The target is an S-protein homolog from Linum tenue, possibly just one domain of it: MIIIMARPSDSMAAAVYITNLLSEEILTVHCQSKDDDLGGHAVAVGATYHWDFGTNLRTLFWCKLAIEDKRIFFVAYDDDSREPGFGSWAACDDRLYGMPQDRLPFLKALWT

The starting binder is a nanobody: QVQLVETGGGLVQAGGSLRLSCVASGGLSSVDTAGWFRQAPGKERDFVAGILIRIGQAYYQDSVKGRFTISRDNAKNTVYLQMNSLKPEDTAVYYCKADVEISPYTVEKEEVWGRGTLVTVSS

The site combines target strand residues, including R95, Y97, L107 and A109, with loop residues L21, D94 and M99 through P105. It is largely hydrophobic, with a few charges. Numbering runs sequentially along each chain, with no antibody scheme. All the structures and binding effects here are computed, and nothing has been measured.

Each round modifies the baseline, meaning the best design so far. Round 1 is T33A in CDR1, and predicted affinity declines. Binder T33 rests against target Y97 and P105 and hydrogen bonds to the P105 backbone. With alanine, the model cannot place the binder reliably, perhaps because a lone methyl leaves that space underfilled.

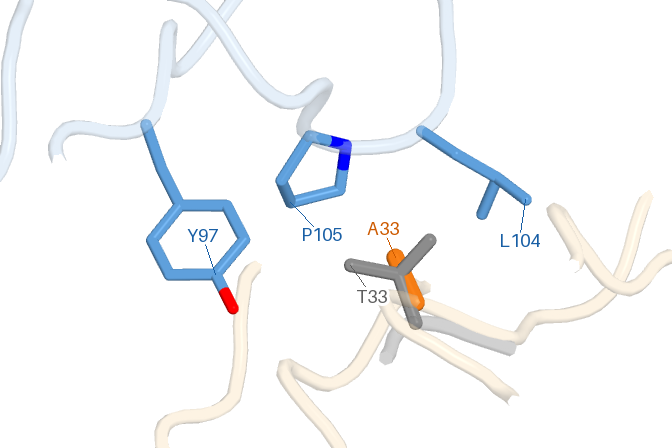
T33A near target Y97, L104 and P105, with the old side chain gray, the new one orange and target residues blue. Dashes in these pictures mark polar contacts in a single prediction; the text goes by what most predictions agree on, which may be fewer bonds.

With L52Y/P104T in round 2, modelled affinity slips. Binder L52 in CDR2 touches target Y97, M99 and P105, while binder P104 in CDR3 only grazes target L110. No dependable pose emerges. Tyrosine may crowd the leucine's spot, or losing proline may loosen CDR3.

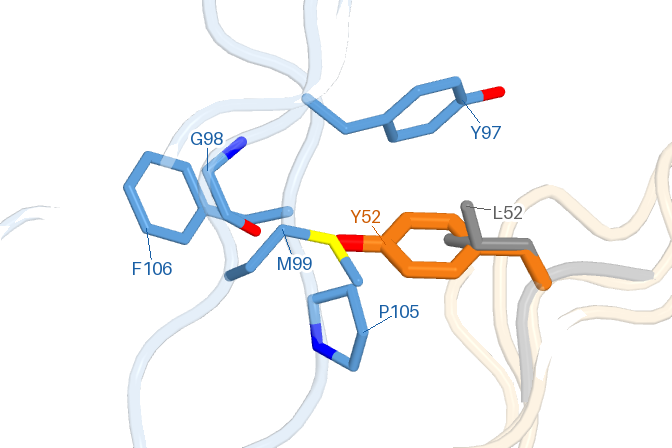
L52Y overlaid on the earlier pose, near target Y97, M99 and P105.

Round 3, D99N in CDR3, is predicted to help and becomes the baseline. Binder D99 merely brushes target L104 and P105, whereas asparagine hydrogen bonds to the P105 backbone. An amide can donate to a carbonyl and a carboxylate cannot, which plausibly explains the gain. Binder D32 also picks up packing and a hydrogen bond with target Y97, and binder F37 reaches target R103.

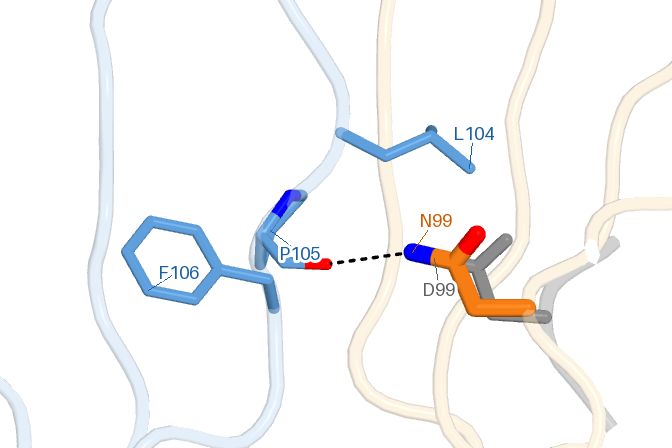
D99N beside target L104, P105 and F106.

For R54Q in round 4, the prediction is a decline from the baseline. This CDR2 arginine forms a salt bridge with target D94, though it also sits near the like charge of target R95. Glutamine hardly reaches D94. In this design, losing the bridge seems to outweigh any relief from repulsion.

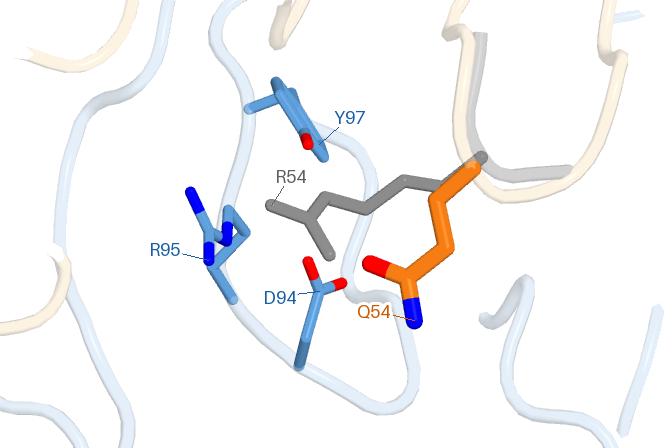
R54Q with target D94, R95 and Y97.

When round 5 makes N99E/Y105R in CDR3, computed affinity drops. Binder E99 leans on target L104 but loses the hydrogen bond to the target P105 backbone. Binder 105 skims target L110 with either side chain. The returning acid is the likelier culprit, though the two changes are not separated.

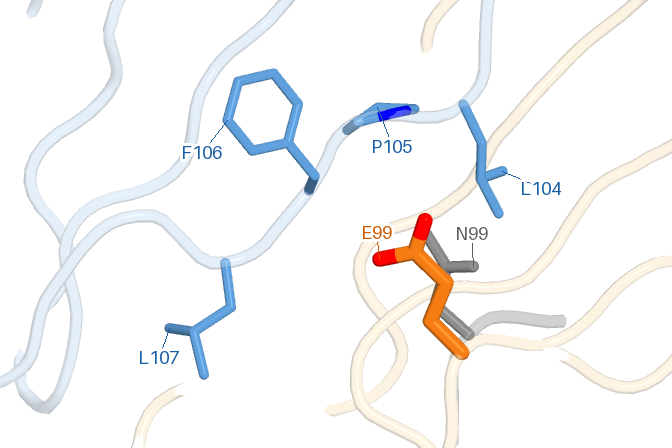
N99E next to target L104, P105 and L107.

G35S, in round 6, looks very damaging in the prediction. Binder G35, at the end of CDR1, makes only glancing contact with target L104, yet serine leaves the binding pose unresolved. The glycine may be providing room for that leucine.

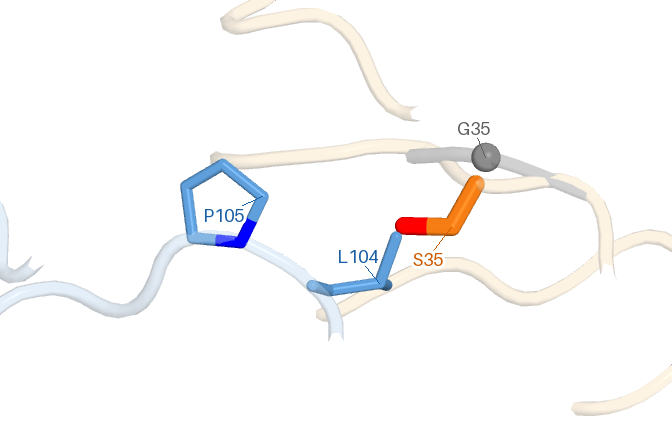
G35S superimposed on the earlier pose, by target L104 and P105.

Round 7 tries T33D, and predicted affinity falls far below the baseline. No trustworthy pose replaces the threonine's contacts with target Y97 and P105. Burying a carboxylate between an aromatic ring and a proline would be costly, which may be why this fares even worse than alanine.

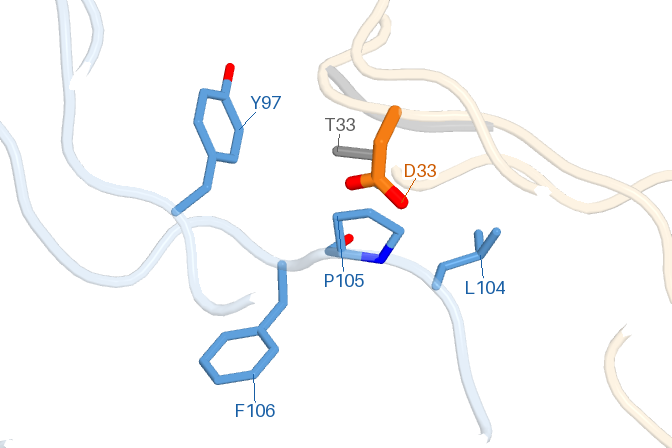
T33D placed on the earlier pose, among target Y97, L104 and P105.

With D32W/G35V in round 8, modelled affinity plunges and the binder's placement is again uncertain. Tryptophan cannot reproduce binder D32's salt bridge to target R95, and it displaces that aspartate's contacts with target Y97. Valine adds bulk near target L104, where serine already fared badly. Either CDR1 change could be enough.

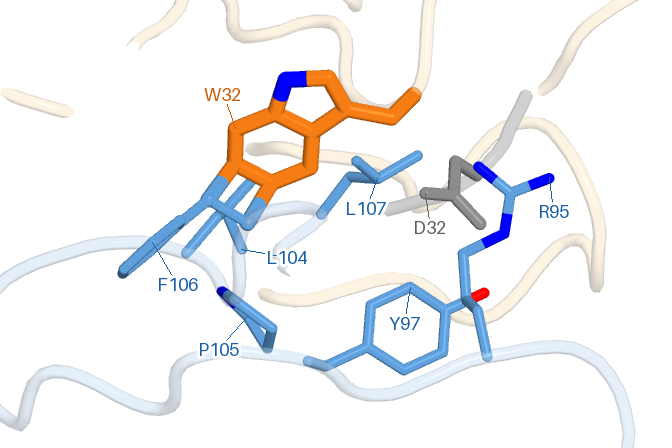
D32W with target R95, Y97 and L107.

Round 9, G50Y in CDR2, is expected to hurt. Binder G50 scarcely meets target L104. Tyrosine contacts target M99, R103, L104 and P105 and hydrogen bonds to the P100 backbone. However, binder F47 loses target R103 and L104 while picking up Q101, so the new ring may be displacing better packing than it supplies.

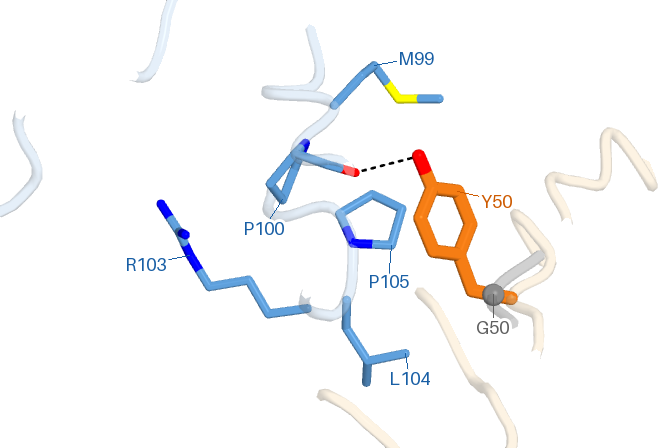
G50Y against target M99, P100, R103, L104 and P105.

For N99D/T106S in round 10, the computed result is a decline. Binder 99 loses its hydrogen bond to the target P105 backbone, and binder D32 loses its hold on target Y97. Binder 106 stays in faint contact with target L107 and L110. This largely mirrors round 3, so the reversion to aspartate probably accounts for it.

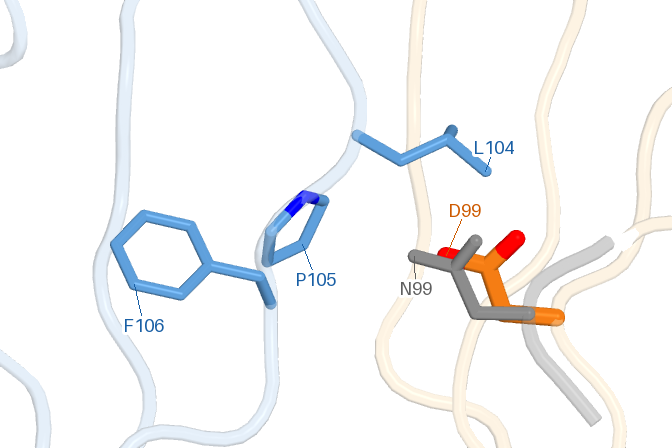
N99D alongside target L104, P105 and F106.

When round 11 makes T33V/Q57Y, predicted affinity climbs, and both changes carry forward. Binder V33 keeps threonine's branched shape, gives up the hydrogen bond, and adds target L104 to its contacts with Y97 and P105. In CDR2, binder Q57 touches target L21, while tyrosine spans L21 and M99. Both suit a greasy surface, but neither can be credited alone. The gain comes despite binder R54 losing its bridge to target D94, and binder K109 now lying against target L107, near R95.

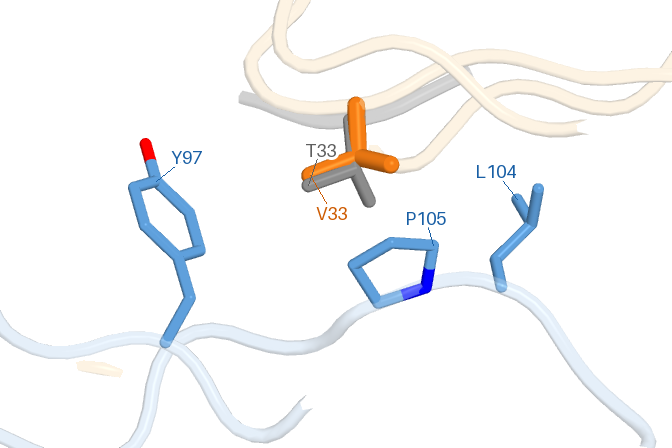
T33V with target Y97, L104 and P105.

Y57L, in round 12, is predicted to hurt badly. Leucine only just reaches target L21 and M99, binder I55 loses target L21, and binder F37 loses target R103. Binder R54 regains its bridge to target D94, without rescuing the design. Hydrophobicity alone seems insufficient at 57, where the ring's reach probably matters.

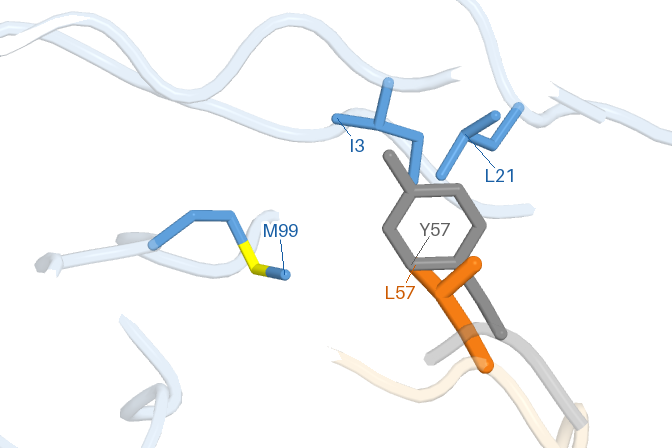
Y57L near target I3, L21 and M99.

Round 13 tries Y57W, and the model shows a decline from the baseline. Tryptophan still covers target L21 and M99. Binder Y59 gains target Q101, while binder R54 loses its packing against target R95. These shifts don't clearly explain the loss, though the bigger ring may fit less neatly.

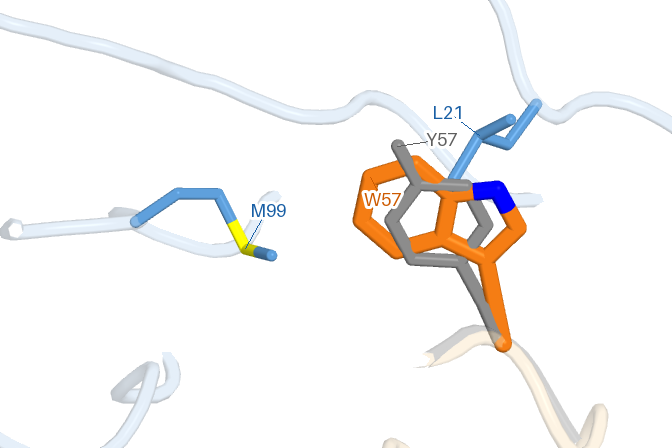
Y57W beside target L21 and M99.

With K109Q in round 14, computed affinity rises, giving a new baseline. In CDR3, glutamine keeps the lysine's contact with target L107 without putting a positive charge near target R95. Binder E101 regains the salt bridge to R95 that it has in the starting design, and binder Y59 reaches target Q101. Relief of repulsion is the likely reason.

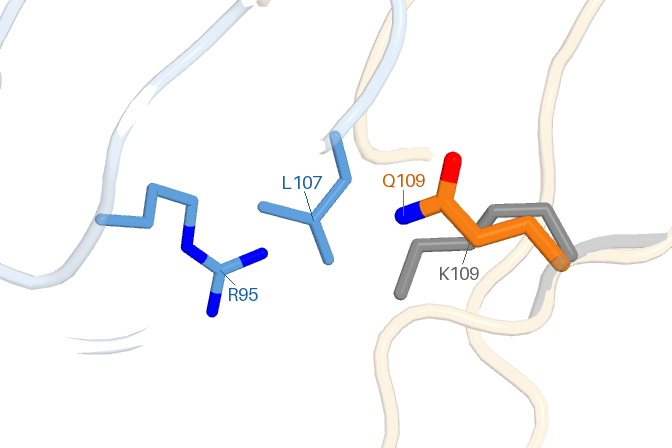
K109Q with target R95 and L107.

Round 15, L52D/R54Y in CDR2, comes out much worse in the prediction, with no credible pose. Binder L52 lies against target Y97 and P105, and binder R54 against target R95. Tyrosine removes a like charge, but aspartate puts an acid on a nonpolar patch. I suspect the aspartate, though neither change is tested alone.

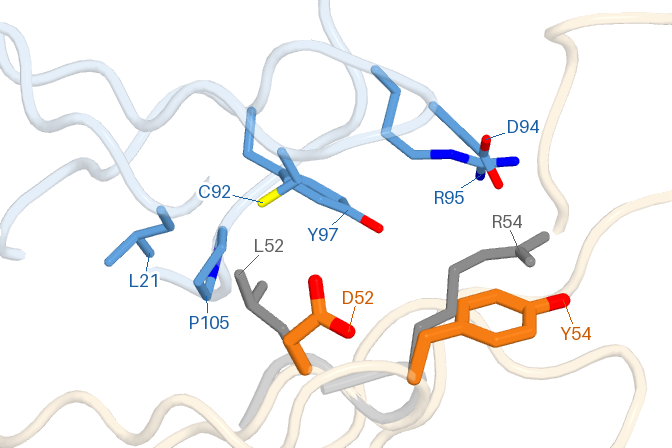
L52D/R54Y overlaid on the earlier pose, near target D94, R95, Y97 and P105.

For Y105T in round 16, predicted affinity is about the same, and the baseline stays. Both side chains at this CDR3 position just graze target L110, so there is apparently little to gain or lose.

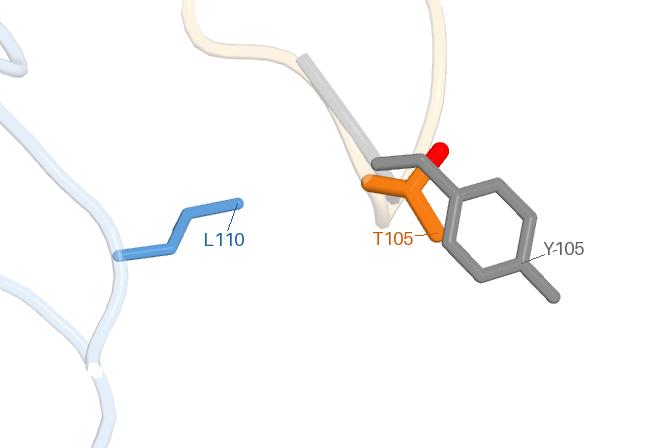
Y105T next to target L110.

The best design overall is the one from round 14, carrying T33V/Q57Y/D99N/K109Q. It has a confidently modelled interface and is predicted to bind far better than the start: QVQLVETGGGLVQAGGSLRLSCVASGGLSSVDVAGWFRQAPGKERDFVAGILIRIGYAYYQDSVKGRFTISRDNAKNTVYLQMNSLKPEDTAVYYCKANVEISPYTVEQEEVWGRGTLVTVSS

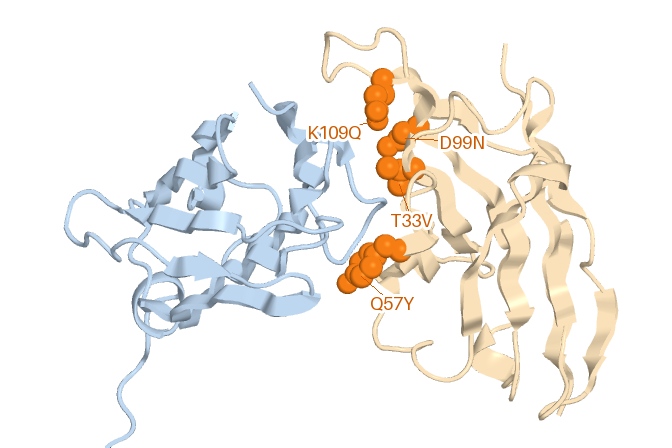
The whole final complex, with the target pale blue, the binder pale orange and side chains that differ from the start as orange spheres.

The predictions favor close nonpolar packing over target Y97, L104 and P105. That means a small branched residue at binder 33 and leucine at 52, supported by framework F37 and F47 against target R103 and L104, with glycines left at binder 35 and 50. Tyrosine is the best residue tried at binder 57 for covering target L21 and M99. Binder Y59 and Q61 hydrogen bond to the target backbone from M99 to Q101, and binder V107 covers target L107 and A109, though these positions are untested.

On the polar side, the models prefer a neutral amide at binder 99, acids at binder 32 and 101 facing target R95, and an uncharged residue at binder 109. Binder R54 beats glutamine while it bridges to target D94, but the best design does without that bridge. The things to avoid are acids against the Y97/P105 patch, added positive charge near R95, and extra bulk around target L104, even when it makes new contacts.